# Mutating a minibinder against Evasin P672

The target is Evasin P672, from Rhipicephalus pulchellus.

Target sequence: VCEVSEQEGVGEDNATEDEDYEDFFKPVTCYFANSTVGPLRPPNCTVVCTNNTAWWNDTKSDGGHCYSEYRPEKRTHSREIYNCTIGVCGNGTCIANHTYADCW

Starting binder sequence: NPPFGPQPIFNSRQMKFIRRMRRFMRENLGIELPIELFAGGKEAMKKYLRKLSKKQRELLRNELRQMRKERKEEGDEEMVKVIRVIIRMLQ

Predicted starting complex, target first:
Amino acid sequence: VCEVSEQEGVGEDNATEDEDYEDFFKPVTCYFANSTVGPLRPPNCTVVCTNNTAWWNDTKSDGGHCYSEYRPEKRTHSREIYNCTIGVCGNGTCIANHTYADCW
Amino acid sequence: NPPFGPQPIFNSRQMKFIRRMRRFMRENLGIELPIELFAGGKEAMKKYLRKLSKKQRELLRNELRQMRKERKEEGDEEMVKVIRVIIRMLQ
């Protein structure tokens, strides 16, 4: 067993490696709806996100899919399924385009 | 309050790596790696990857070595360290 190594596996580096992985993939979580047409922003087109230390808002004034309304539809074994009225963001608000998709 | 719960989000740099690893696993190993597993910590990913066969782990390890080489050539030392951790999970 040799403590001198130019290779991976130094003990202190192993502890640092744990932090490297978890720091790089540190969870950021955001509130938006999933749907059959992709992620949907809420009616004010602002996704609220958080990590362990901060909050922030991510607003999209124009473009991007959003839901203007949602309503219960059914419950499956794994989750509750809603029906969302789909729209596109305009001036920071969800402008419905009269289409619908399952959302969760 | 809307009933849509929190979802893990990755930035474009994180997603570039995640997509490449997921594509390799799907196309070459027949496995759909859940994106959220990357947010679950080192031990969760290690446990998942240890279920791969020895052949599958060797193939994935080889791809990761190529990715590490590319990141080193670009000077992305943070990503080089992260990839090294993943390679060690496959041993």

Every structure here is modelled, and every effect on binding is predicted from those models rather than measured.

## 1. R13K, F38I, R84N and V85N

These mutations fall in the binder's helices. R13 grazes target F24, F38 rests on target F25, R84 forms a salt bridge with target E8, and V85 lies against target E17 and Y21.

Together they make for an essentially unchanged binder in the prediction, so the starting design remains the current lead. The new asparagines hydrogen-bond along the target's acidic stretch, while binder R68 and position 84 lose their salt bridges to target E8. Gains and losses may cancel.

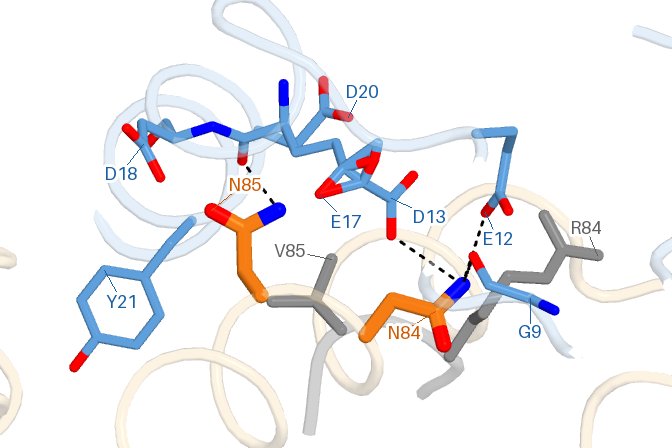
V85N and R84N, with old side chains in gray, new ones in orange, and target residues including E12, D13, E17, D18 and Y21 in blue. These views use one predicted model apiece and draw its polar contacts as dashes; some don't hold up in repeat predictions, and the text doesn't count them.

## 2. K47R

K47, in the binder's third helix, has no lasting contact with the target. Relative to the current lead, K47R seems to leave predicted complex formation unaffected, and it is not kept. Arginine preserves the charge and likewise finds no steady partner.

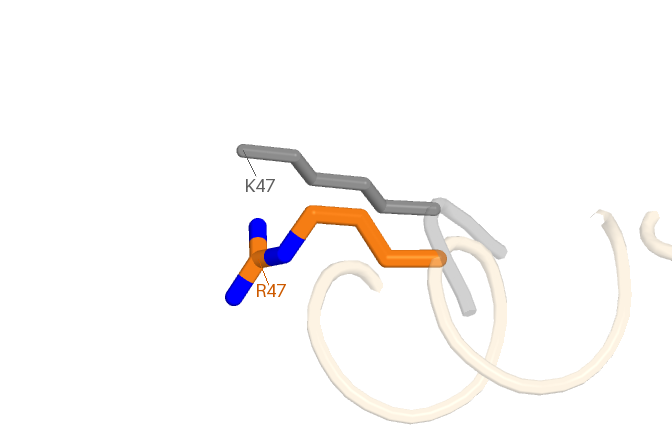
K47R, with no target residue near enough to draw.

## 3. P6M

P6 sits in the binder's strand, against target Y31. P6M leaves the modelled hold on the target looser than the current lead's. Methionine touches target C30 and W55 instead. Proline's rigid ring may be the better fit for the tyrosine, and may also help set the strand's shape.

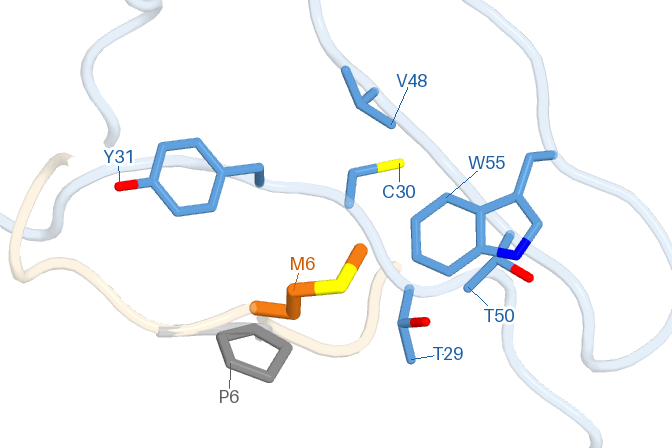
P6M with target C30, Y31 and W55.

## 4. M45R

M45, in the binder's third helix, leans on target Y21. With M45R, the predicted grip loosens sharply. The mutant has no reliable modelled placement, so its contacts are unknown, but a charged group is plausibly a poor replacement for a nonpolar side chain covering that ring.

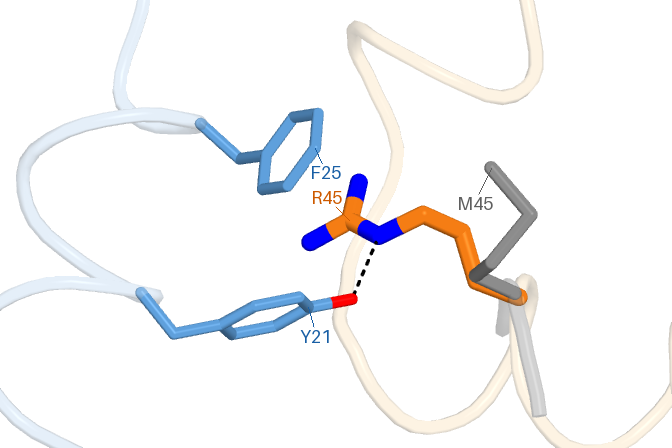
M45R near target Y21 and F25, with the old binder overlaid on the new pose.

## 5. F4Y

F4, in the binder's N-terminal loop, nestles among target A33, Y67, Y70, Y82, C84, C103 and W104. F4Y is predicted to make for a much worse binder, and the complex cannot be modelled with confidence. Tyrosine adds only a hydroxyl, which suggests that this largely aromatic pocket lacks either room or a hydrogen-bond partner for it.

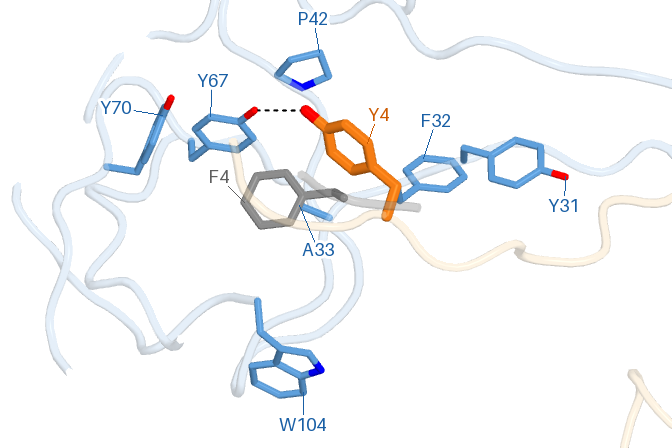
F4Y with target residues including A33, Y67, Y70 and W104.

## 6. V82M

V82, in the binder's fifth helix, touches target F24 and F25. Compared with the current lead, V82M seems to disfavor complex formation in the model. No dependable arrangement emerges, though methionine may simply be too long for a space that compact valine fills.

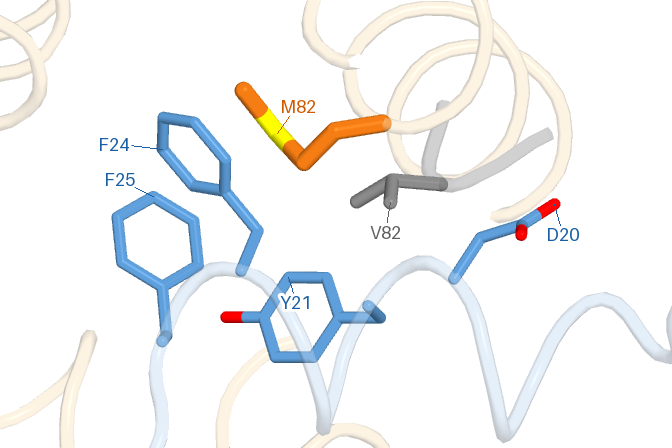
V82M with target D20, Y21, F24 and F25.

## 7. F4I, Q7D, F38Y and R84Y

Binder F4 occupies the aromatic pocket, while Q7 pairs its backbone with target C30 and touches target F32. In the binder's helices, F38 meets target F25 and R84 pairs with target E8.

These mutations leave the computed hold far looser, with no trustworthy geometry. Losing the ring at position 4 is a plausible cause, but the mutations cannot be judged separately. The starting design is still the current lead.

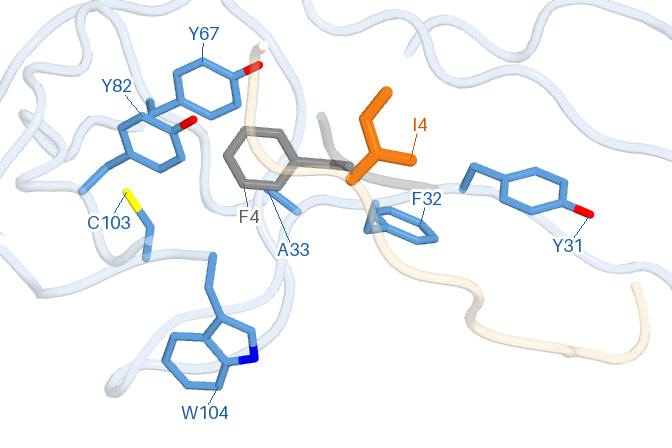
F4I with target residues including A33, Y67, Y82 and W104.

## 8. G5F, I9V, S12K and K81L

In the binder's strand, G5 only brushes target C30, Y31 and F32, while I9 pairs its backbone with target V28 and touches target C30 and F32. In its helices, S12 has no steady partner and K81 lies against target D20.

The predicted grip of this mutant tightens, and it becomes the current lead with all four mutations. Binder F5 makes a backbone hydrogen bond with target F32 and rests on target N34 and W104. Binder V9 and L81 keep their predecessors' contacts, and K12 stays free. The binder's N-terminal loop also rearranges, with P2 reaching target Y67 and Y82. Longer strand pairing could explain the gain, though this mutant alone cannot assign the credit.

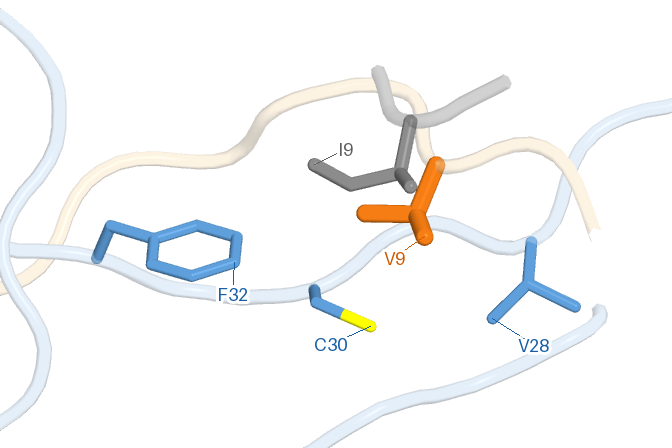
I9V with target V28, C30 and F32.

## 9. L81K

L81, in the binder's fifth helix, touches target D20, and L81K restores the original lysine. The reversal makes for about the same binder by prediction, so the current lead keeps leucine. Lysine also lies against target D20, without forming a salt bridge. K81L therefore probably contributed little to the previous gain.

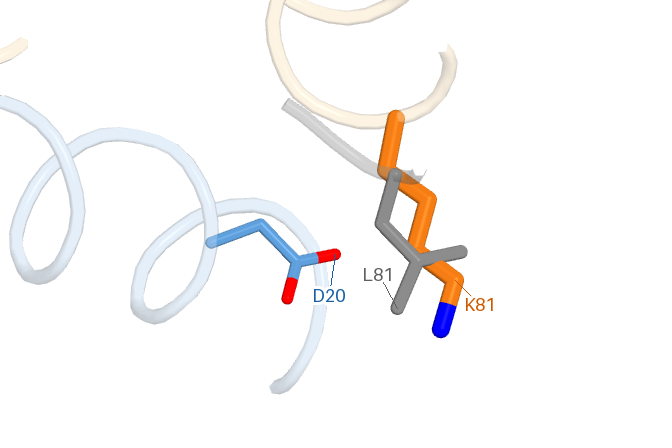
L81K beside target D20.

## 10. N1F, F4D, P8Y and R88K

In the current lead's N-terminal loop, N1 hydrogen-bonds through its backbone to target Y70, and F4 now rests on target Y31, F32 and P42. Binder P8, in the strand, touches target P27, and binder R88, in the fifth helix, forms a salt bridge with target E17.

This set seems to strongly disfavor predicted complex formation, and the binder's placement becomes uncertain. Putting aspartate against aromatic rings is likely costly, although any of the other mutations could share the blame.

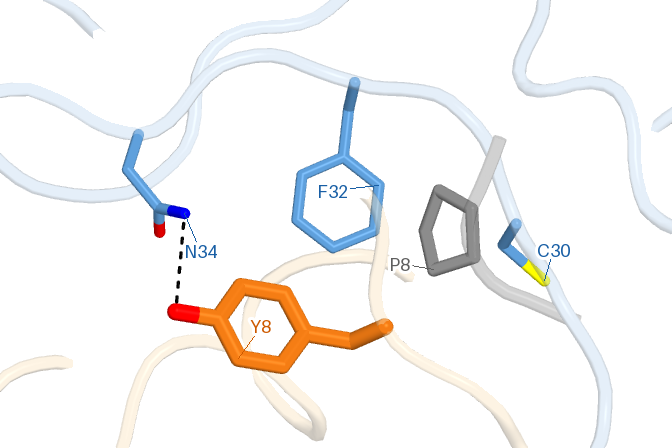
P8Y with target C30, F32 and N34, the old binder overlaid on the new pose.

## 11. R88N

Here binder R88, the salt-bridge partner of target E17, changes alone. R88N leaves the expected hold about as it was, and is not carried forward. The shorter, neutral asparagine hardly reaches target E17. That salt bridge appears dispensable, perhaps because water competes well for both charges.

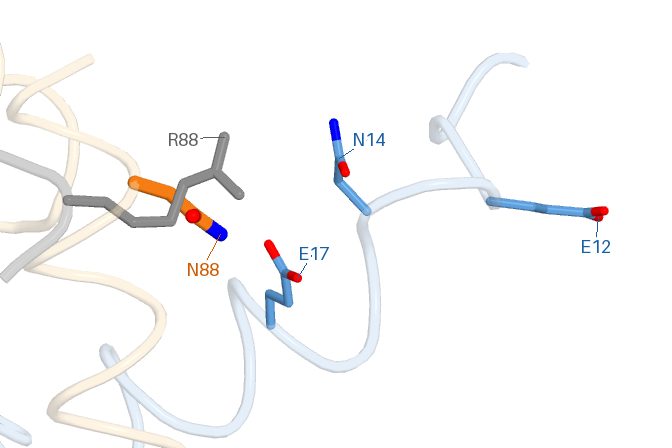
R88N with target E12, N14 and E17.

## 12. P3N, F5Q, V9I and F38I

Binder P3, in the loop, touches target W104. Along the binder's strand, F5 lies on target N34 and W104, and V9 on target C30 and F32. Binder F38, in the second helix, meets target F25.

The mutant's modelled grip loosens greatly, and no clear binding arrangement survives. Swapping two ring-shaped neighbors of target W104 for polar amides may remove useful packing, but the effects are tangled with those at positions 9 and 38.

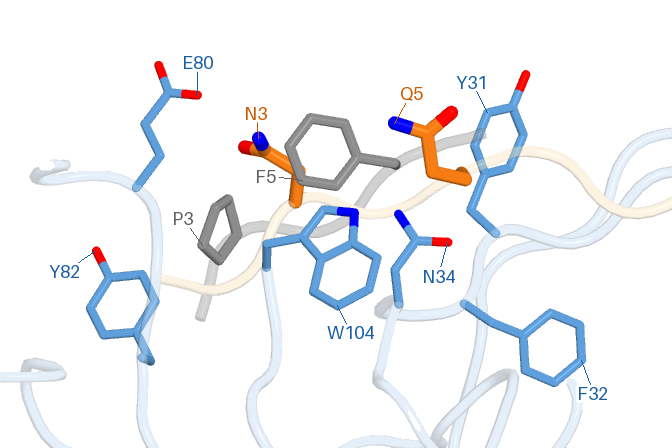
F5Q and P3N with target residues including F32, N34, Y82 and W104.

## 13. Q66K

Q66, in the binder's fourth helix, makes no persistent target contact. Q66K makes for a slightly better predicted binder and joins the current lead. Lysine has no steady partner either, so contacts do not explain the gain. Long-range attraction to the acidic target is one possibility.

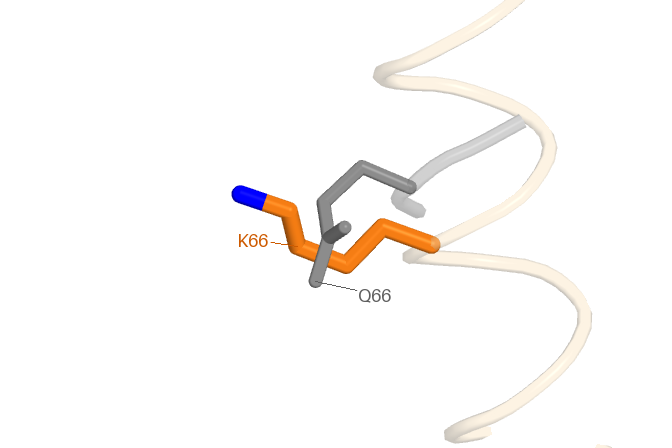
Q66K, with no target residue close enough to show.

## 14. V9I

V9, in the binder's strand, pairs its backbone with target V28 and fits against target V28, C30 and F32. V9I restores the starting residue.

Relative to the current lead, it seems to strongly disfavor complex formation in the prediction. Isoleucine keeps the backbone bond but loses touch with target F32, and binder K42 trades its salt bridge with target D18 for one with target E19. The extra carbon may disturb how the strand now sits. This suggests that I9V mattered in mutant 8, despite its unchanged contacts there.

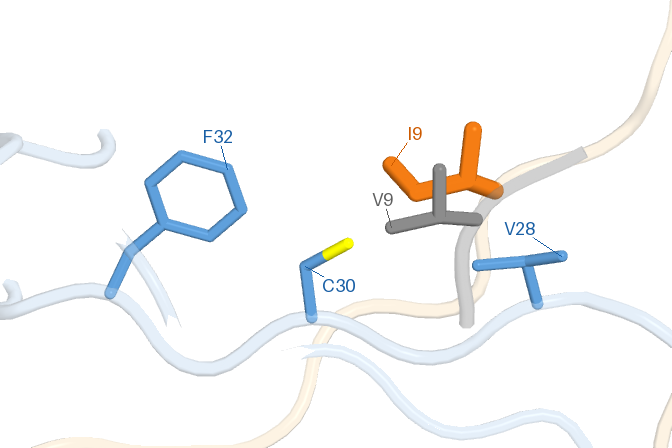
V9I with target V28, C30 and F32.

## 15. Q7T, Q14D, M45W and L81Y

In the binder's strand, Q7 pairs with target C30 and touches target F32 and P39. In its helices, Q14 hydrogen-bonds to the backbone of target F24 and K26, M45 now only skims target Y21, and L81 meets target D20.

The mutations probably leave the predicted hold looser, and none is kept. The binder shifts: T7 retains the strand pairing, but D14 moves to target F25, W45 to target F24, and Y81 to target T16 and Y21. Aspartate's side chain cannot donate hydrogen bonds as glutamine's does, and the larger rings may force the shift, though neither effect is isolated.

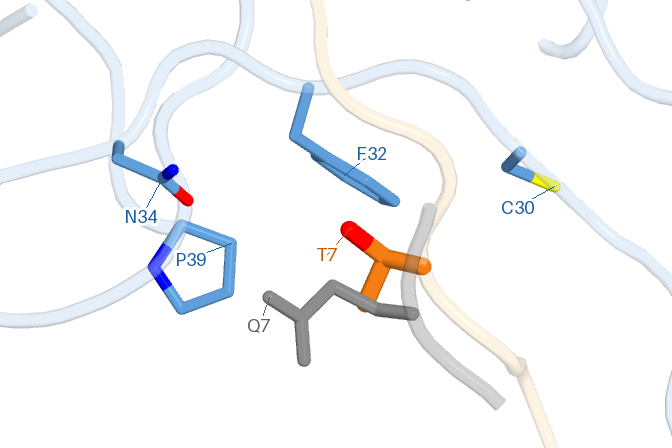
Q7T with target C30, F32, N34 and P39.

## 16. F5G

F5, in the binder's strand, pairs with the backbone of target F32 and covers target N34 and W104. With F5G, a return to the starting residue, the computed grip loosens drastically, and the model settles on no reliable complex. Glycine removes the ring and frees the backbone, probably undermining packing and strand pairing together. This supports a real contribution from G5F in mutant 8.

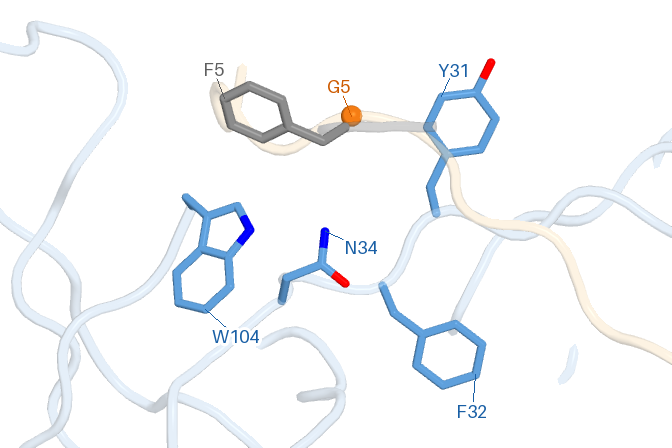
F5G with target Y31, F32, N34 and W104.

## 17. F4Y

F4Y is now made in the current lead, where the binder's loop residue F4 lies against target Y31 and F32. It makes for a roughly unchanged binder in the prediction, so phenylalanine stays.

Tyrosine keeps those contacts, adds target A33 and hydrogen-bonds to target Y67. The contrast with mutant 5 likely reflects the rearranged loop: position 4 has moved out of its original pocket to a place where a hydroxyl can find a partner.

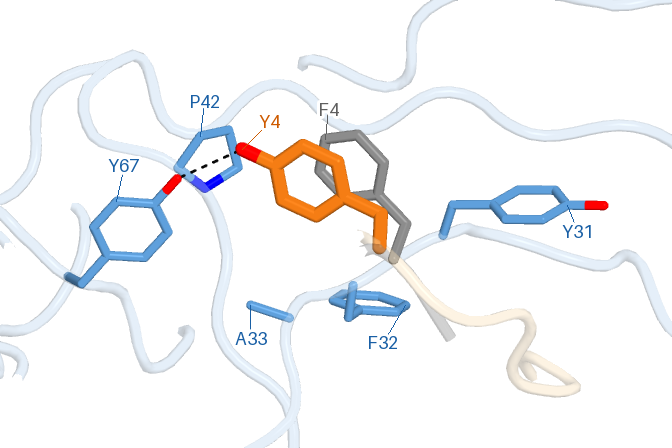
F4Y with target Y31, F32, A33, P42 and Y67.

## 18. F5Y

Binder F5 pairs with target F32 through its backbone and sets its ring against target N34 and W104. Relative to the current lead, F5Y seems to favor predicted complex formation, and it is carried forward.

Tyrosine preserves those interactions, and nearby binder Q7 gains a hydrogen bond to target N34. The hydroxyl may help organize this polar edge of the site, although it shows no hydrogen bond of its own to the target.

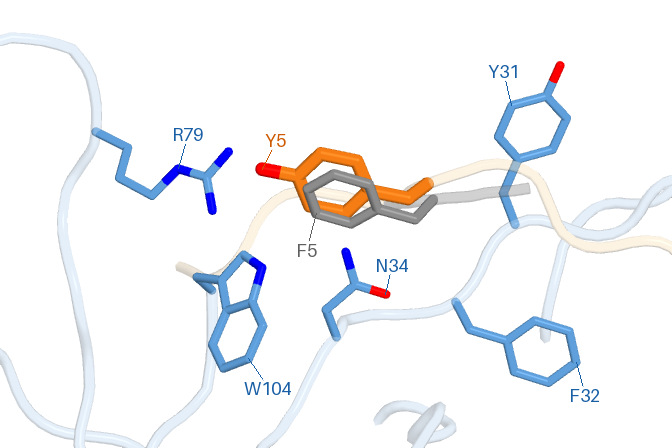
F5Y with target residues including F32, N34 and W104.

## 19. K42Q

K42, in the binder's third helix, forms salt bridges with target D13 and D18, and its backbone hydrogen-bonds to target E22. K42Q leaves the modelled hold looser than the current lead's, so lysine stays. Glutamine settles against target Y21 and F25 instead, and binder F10, F17 and I18 pick up contacts with target F24. The positive charge probably helps hold the target's acidic stretch in position.

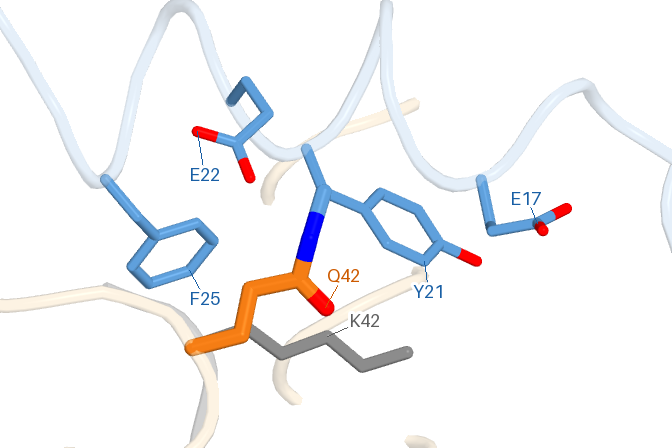
K42Q with target E17, Y21, E22 and F25, the old binder overlaid on the new pose.

## What Evasin P672 wants from a binder

The best design is mutant 18, which carries G5Y, I9V, S12K, Q66K and K81L. It is predicted to bind far better than the starting design, and its interface is modelled with confidence.

Final binder sequence: NPPFYPQPVFNKRQMKFIRRMRRFMRENLGIELPIELFAGGKEAMKKYLRKLSKKQRELLRNELRKMRKERKEEGDEEMVLVIRVIIRMLQ

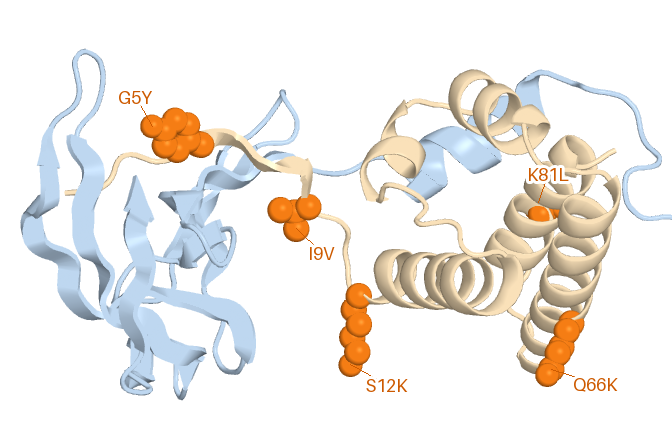
The whole final complex, with the target in pale blue, the binder in pale orange, and side chains that differ from the start as orange spheres.

The predictions favor a binder strand whose positions 5, 7 and 9 pair with the backbone of target F32, C30 and V28. Along that strand, they prefer an aromatic ring at 5, ideally tyrosine, against target N34 and W104, with proline at 6 and valine at 9. Binder position 4 does well with phenylalanine, tolerating tyrosine only in the rearranged loop.

They also favor nonpolar helical surfaces around target Y21, F24 and F25, including compact valine at binder position 82. Binder F17, I18 and F38 line this patch too, though none is tested alone. Positive charge appears most useful at binder position 42, facing target D13 and D18, whereas binder positions 47, 81 and 88 tolerate the single mutations tried.

The changes to avoid, by these predictions, are glycine at binder position 5, methionine at 6 or 82, isoleucine at 9 once the strand pairing is extended, arginine at 45, and loss of the charge at 42.